The target was the methylated-DNA--[protein]-cysteine S-methyltransferase of Amylolactobacillus, taken as this sequence: MDLYSLTDSPLGTLLLRSDGENLTGIDFLTKELLSKIEQTAHLDANNELLSRTKDWLTDYFAGLEPDVSVLRTRTTGSEFAKVVWSEISQIPYGQTTTYRDIAVKCAKRLGQKSMSSQAVGGAIGRNPLVILVPCHRVLGQNRQLTGYSGGLDRKVKLLEHEGVAVANLKYPKR

The starting design was a 76-residue minibinder: SLFGYKSSLELVRALIRRNGNPKAAARELIAELPRMSRAQLERLLREVDSLREIETPEIRAVIRERTRKALRRAAQ

Modelled complex:
Amino acid sequence: MDLYSLTDSPLGTLLLRSDGENLTGIDFLTKELLSKIEQTAHLDANNELLSRTKDWLTDYFAGLEPDVSVLRTRTTGSEFAKVVWSEISQIPYGQTTTYRDIAVKCAKRLGQKSMSSQAVGGAIGRNPLVILVPCHRVLGQNRQLTGYSGGLDRKVKLLEHEGVAVANLKYPKR
Amino acid sequence: SLFGYKSSLELVRALIRRNGNPKAAARELIAELPRMSRAQLERLLREVDSLREIETPEIRAVIRERTRKALRRAAQ
Repeated sequence: MDLYSLTDSPLGTLLLRSDGENLTGIDFLTKELLSKIEQTAHLDANNELLSRTKDWLTDYFAGLEPDVSVLRTRTTGSEFAKVVWSEISQIPYGQTTTYRDIAVKCAKRLGQKSMSSQAVGGAIGRNPLVILVPCHRVLGQNRQLTGYSGGLDRKVKLLEHEGVAVANLKYPKR
Repeated sequence: SLFGYKSSLELVRALIRRNGNPKAAARELIAELPRMSRAQLERLLREVDSLREIETPEIRAVIRERTRKALRRAAQ
């Protein structure tokens, strides 16, 4: 049975989703997403896993650098996307890397000669667990802010929260 | 189990020594709250705002709220 709950954050309301055993989604809430989730899942504000996820997010925004391993997760996606999200999950709090670096690591792990940074960017855009899978820590060359599912202003605020210098981050042309 | 400490300050200092930094100490304290006695939780709640070793008001606020939650669960 698919479950959901809502929690406030300094960056707006987050939608949390579970399949009953695992955390399956963390998203910044939109009106479209709220309408869809109300049709397809059961609201359970007191679910133990979703409550632990709310506590994890509270700790994250307080600056505690909480351990992600306390939350059991399950993602849906291609083998490629799961490898990308797994590599991104290893980027330490307060550090950044590039799409190219992730692509190199993913190619090695998948036994391929190379991997395009564009393909990595596509998988990053489909990140089902924002903040927890820290795709905000991935930048383009020359510290370019290429994209973020929650919007680039939130990406910058997450990086600033983690102590990353933000003055030289570069927005793409709108 | 956090027996043997006479104050929340002594407890926090011991946790900082064990963990090497205040953030890790705060994480361990929060993880231990469900195992603390009512008396320990009540003392922590009275003292948390003065625990400057925890560094920031935001982290102390988290500790305060989690301590209250642990006390409510102990009353049930």

The site was a short stretch of the target in which a helix carrying Asp55, Thr58, Asp59 and Ala62 ran into a loop of Gly63, Leu64, Glu65 and Pro66, with Tyr93 nearby. Acidic side chains thus flanked a small nonpolar patch. The binder faced it with Lys23 and Arg27 from helix 2 and Glu58, Ile59, Arg66 and Lys69 from helix 4.

Every structure and binding change here was computed, and none was measured. At each step, a script mutated the best design so far, called the incumbent, and the variant was compared with it.

The modeled complex suggested that R66N greatly loosened binding relative to the starting design. The binder's Arg66 had formed salt bridges with the target's Asp55 and Asp59, while resting against Asp55 and hydrogen-bonding to its backbone. With asparagine, the binder could not be placed reliably, probably because a short, neutral amide supplied neither the reach nor the charge.

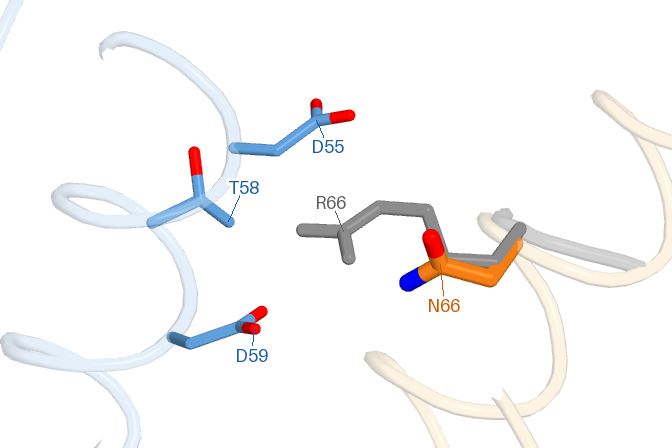
R66N is overlaid on the incumbent's pose, with the old side chain in gray, the new one in orange and target residues Asp55, Thr58 and Asp59 in blue. Here and below, any dashes link polar atoms that lie close in one sampled model; the description keeps to bonds found in a majority of the models.

K23H+R66N was predicted to be strongly unfavorable for binding. The binder's Lys23 had paired with the target's Glu65 and donated a hydrogen bond to the backbone of Gly63. Histidine is shorter and mostly uncharged, but R66N alone had already left the docking uncertain, so any cost of K23H was hidden.

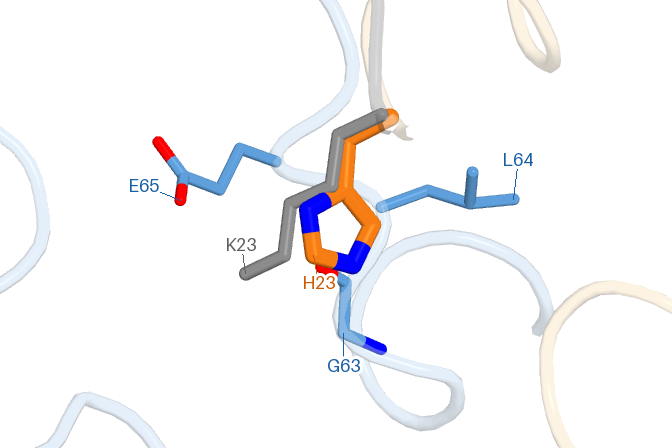
K23H is overlaid on the incumbent's pose beside target residues Gly63, Leu64 and Glu65.

The R66Y variant showed sharply reduced binding in the prediction, and no dependable docking emerged. Tyrosine is large and can donate a hydrogen bond, so the result suggested that the target's aspartates needed more than bulk and polarity, most likely a positive charge.

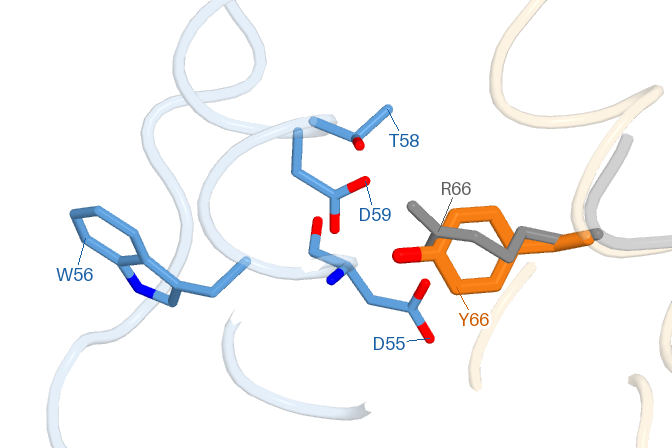
R66Y is overlaid on the incumbent's pose near target residues Asp55, Trp56, Thr58 and Asp59.

For V62I+R66Y, the computed verdict was a large impairment. The binder's Val62, on helix 4, had only grazed the target's Thr58, Asp59, Ala62 and Leu64. Enlarging it by one carbon did not make up for the missing arginine, and the placement remained unresolved.

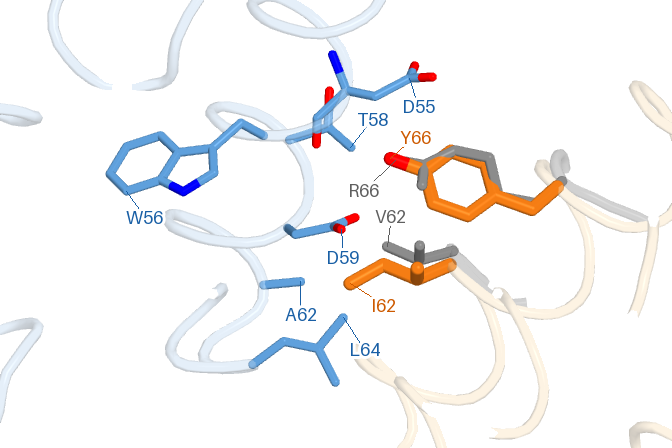
V62I+R66Y is overlaid on the incumbent's pose, with target residues including Asp55, Asp59, Ala62 and Leu64.

According to the structural model, I59M decreased binding. The binder's Ile59 had leaned on the target's Leu64, and methionine did too, so the contacts did not explain the loss. Perhaps the stiffer, branched isoleucine gave up less freedom of movement on binding.

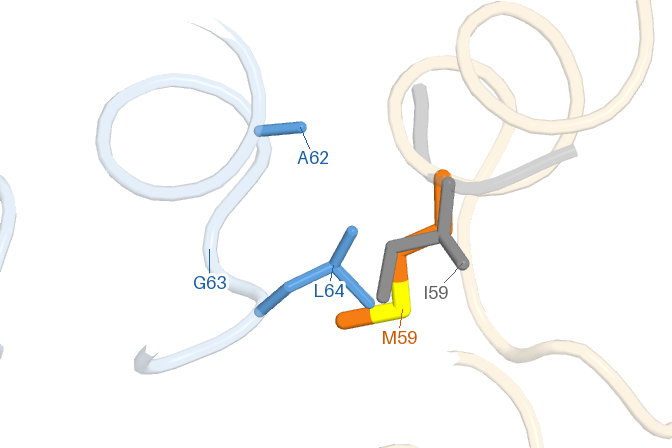
I59M is shown with target residues Ala62, Gly63 and Leu64.

The modeled complex suggested that A26I+K69Y loosened binding. On binder helix 2, the new Ile26 met the target's Leu64, as did Lys23, while Arg27 stopped packing against it. On helix 4, replacing Lys69 removed a salt bridge to the target's Asp55, and tyrosine found no lasting partner. Either the lost charge or the rearranged packing could have been responsible.

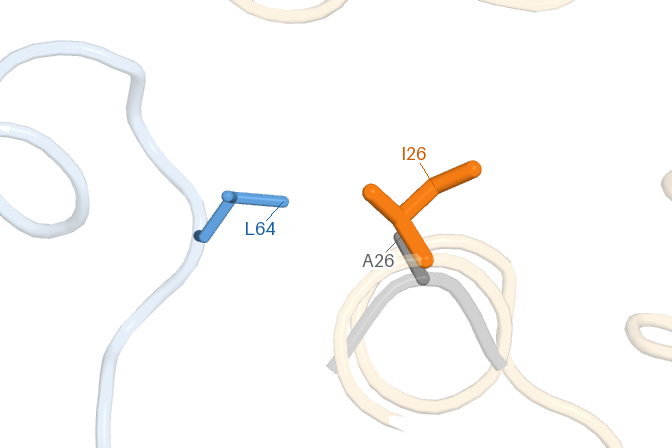
A26I is shown beside the target's Leu64.

V62A was predicted to be highly unfavorable for binding, and the variant had no well-defined position on the target. Although the binder's Val62 had made only light contact, it lay over the middle of the site. Its methyl groups may have filled space there or braced neighboring side chains, jobs that are easy to overlook when reading contacts.

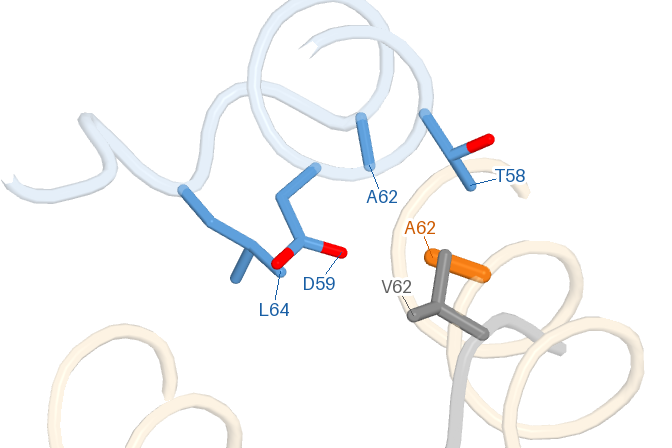
V62A is shown with target residues Thr58, Asp59, Ala62 and Leu64.

The I30Y+K69N variant showed much weaker predicted binding and could not be docked convincingly. Ile30, on binder helix 2, had brushed the target's Leu64, where a tyrosine ring may have been too bulky. Asparagine also removed the charge that had paired with the target's Asp55, and the two effects could not be separated.

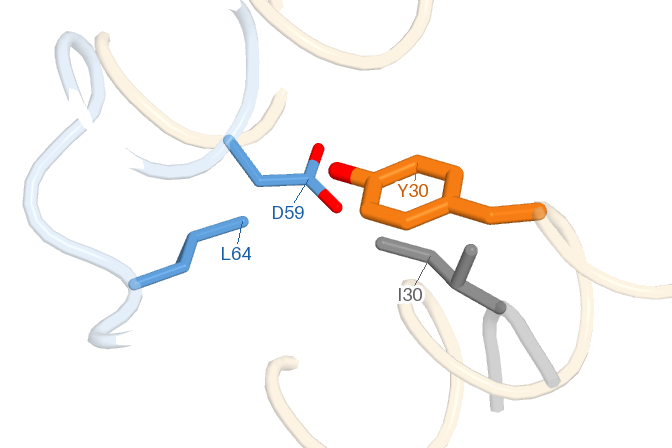
I30Y is shown with target residues Asp59 and Leu64.

E58D+I59L came out of the calculation as a severe impairment. The binder's Glu58 and Ile59 had rested on the target's Ala62 and Leu64, respectively, but the variant found no clear fit. Both mutations looked conservative, yet one shortened a side chain and the other moved a branch point, and either might have spoiled a close match of shapes.

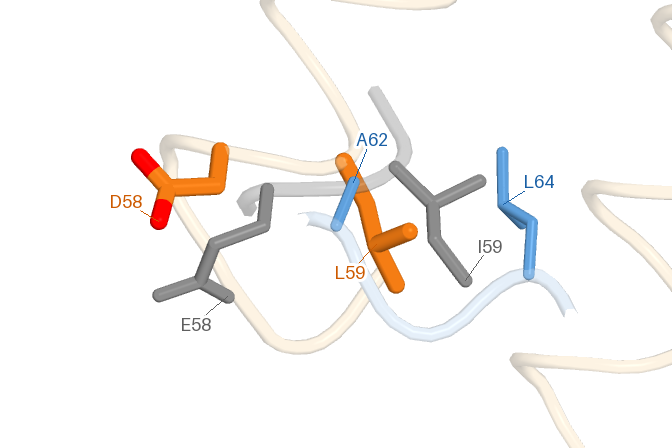
E58D+I59L is shown with target residues Ala62 and Leu64.

According to the structural model, E58Q increased binding, and this variant became the incumbent. The binder's Gln58 lay against the target's Ala62 just as glutamate had, so no new contact there accounted for the gain. A plausible reading was electrostatic: glutamine kept the shape while removing a negative charge near an acidic surface.

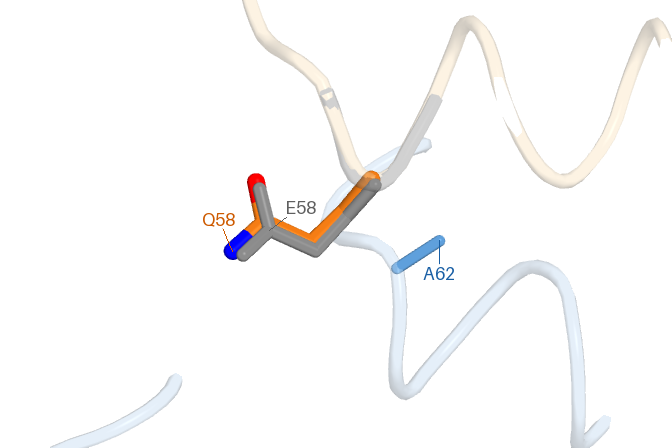
E58Q is shown beside the target's Ala62.

The modeled complex suggested that Y5A+L45D left binding about the same, and the pair was not kept. Neither binder position, 5 in a loop or 45 in helix 3, engaged the target consistently before or after mutation. That probably explained why such drastic chemical changes mattered so little.

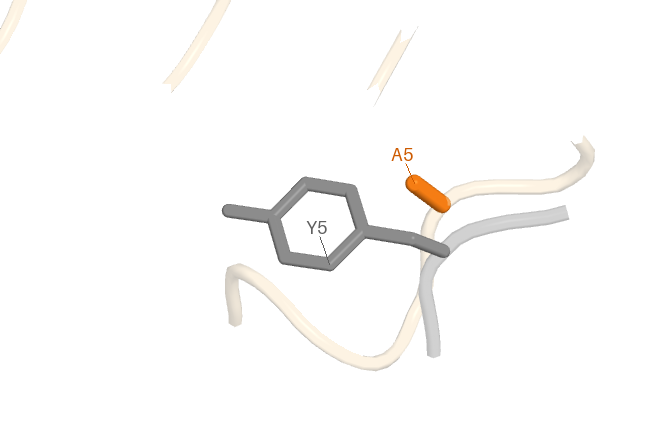
Y5A is shown with no target residue close enough to draw.

R66Y, now made on the Gln58 incumbent, was predicted to be very unfavorable for binding. The binder's Arg66 had still bridged the target's Asp55 and Asp59, and with tyrosine the docking again became unreliable. The gain at position 58 had evidently not made the arginine dispensable.

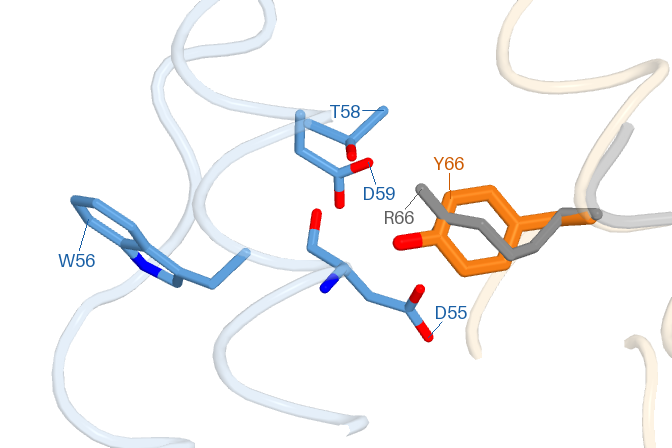
R66Y is overlaid on the incumbent's pose beside target residues Asp55, Trp56, Thr58 and Asp59.

The K23L+R66Q variant showed greatly reduced binding in the model, with no trustworthy arrangement of the two chains. It removed the binder's positive charges opposite the target's Glu65 at one end of the site and Asp55 and Asp59 at the other. The earlier steps made position 66 a likely culprit, although neither mutation was tested alone.

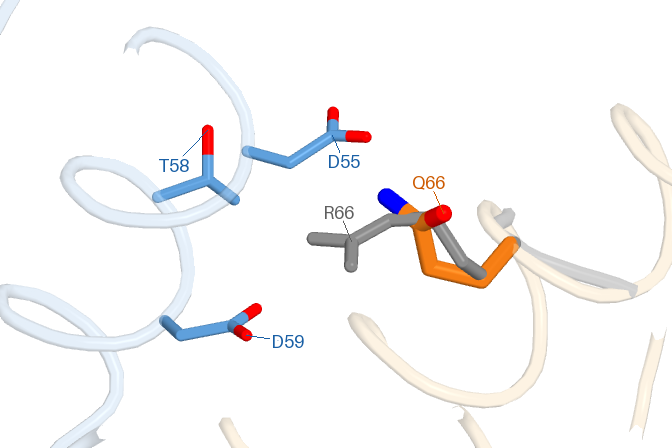
R66Q is overlaid on the incumbent's pose near target residues Asp55, Thr58 and Asp59.

For Q58Y+I59Y, the prediction was a major impairment. The binder's Gln58 and Ile59 had fitted against the target's Ala62 and Leu64, whereas the variant had no settled placement. Adjacent aromatic rings may have crowded this small patch, though one alone could have been enough.

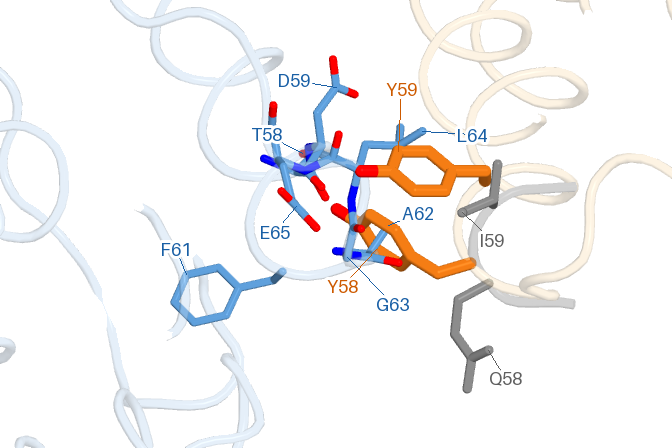
Q58Y+I59Y is overlaid on the incumbent's pose, with target residues including Phe61, Ala62, Gly63 and Leu64.

According to the structural model, I16V+K69R increased binding, and both mutations joined E58Q in the incumbent. Position 16, in binder helix 1, made no persistent contact with the target as either residue, while Arg69 kept the lysine's salt bridge to the target's Asp55. Arginine's broad guanidinium group may have paired better with the carboxylate, but an indirect contribution from Val16 could not be excluded.

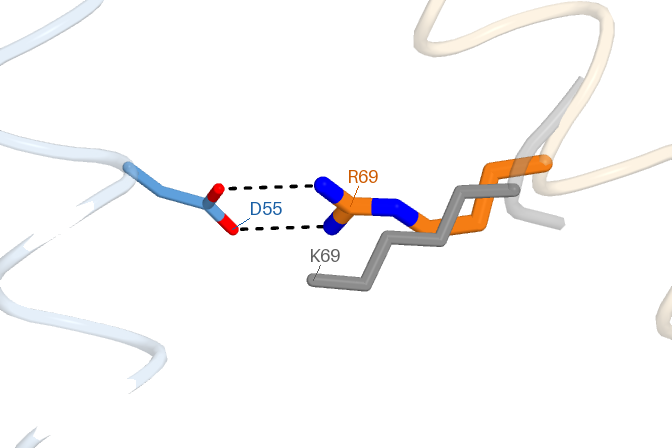
K69R is shown beside the target's Asp55.

The modeled complex suggested that T56V+I59E loosened binding drastically, leaving the binder's position in doubt. Thr56, in a binder loop, had only skimmed the target's Ala62, while Ile59 had sat against the target's Leu64. Glutamate was the more suspicious change, since it put a negative charge by a nonpolar residue in an acidic site, but its effect was not isolated.

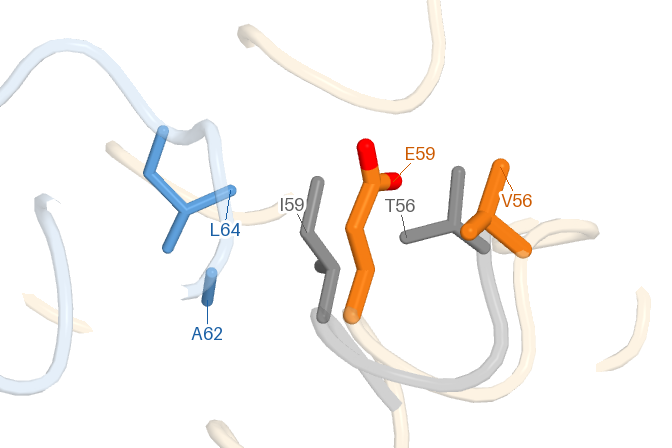
T56V+I59E is shown with target residues Ala62 and Leu64.

K23R was predicted to be unfavorable for binding. The binder's Arg23 retained the salt bridge to the target's Glu65 but lost the lysine's hydrogen bond to the Gly63 backbone and its packing against Gly63 and Glu65. Charge alone seemed insufficient here, perhaps because lysine's compact tip fitted the loop better.

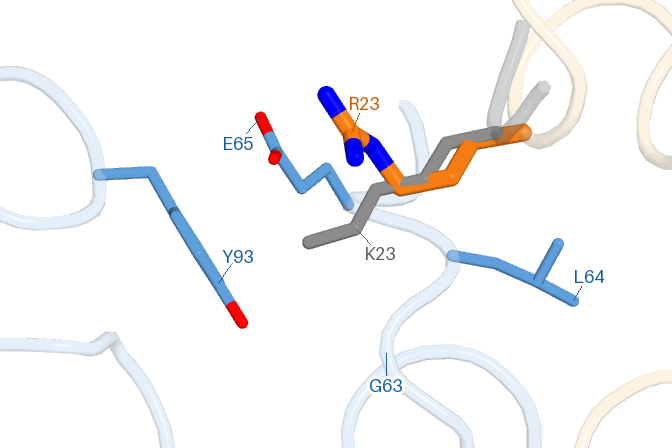
K23R is shown with target residues Gly63, Leu64, Glu65 and Tyr93.

The best design overall carried I16V+E58Q+K69R, had a confidently modeled interface and was predicted to bind far better than the start: SLFGYKSSLELVRALVRRNGNPKAAARELIAELPRMSRAQLERLLREVDSLREIETPQIRAVIRERTRRALRRAAQ

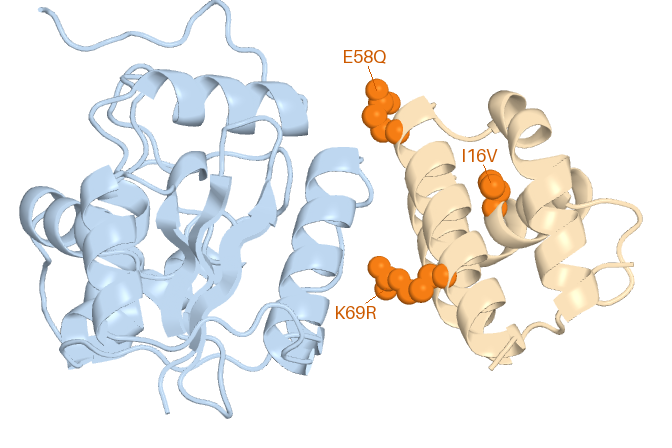
The whole final complex is shown with the target in pale blue, the binder in pale orange and the side chains of I16V+E58Q+K69R as orange spheres.

Taken together, the predictions favored a binder with positive charges at both ends of the site. At the target's helix, that meant Arg66 facing Asp55 and Asp59, joined at Asp55 by a basic residue at binder position 69, possibly best as arginine. At the target's loop, it meant Lys23 reaching both Glu65 and the Gly63 backbone. The binder's Arg27 hydrogen-bonded to the backbone of the target's Leu64 and Glu65, though no mutation tested its importance.

Between those charges, the predictions favored a close fit over the target's Ala62 and Leu64, with branched, nonpolar Ile59 and Val62 and neutral Gln58 on the binder. They argued against neutral replacements for Arg66, shrinking Val62, or swapping Ile59 for methionine or Lys23 for arginine. Less certainly, because the evidence came from paired mutations, they also discouraged aromatic rings over the central patch and an acid at binder position 59.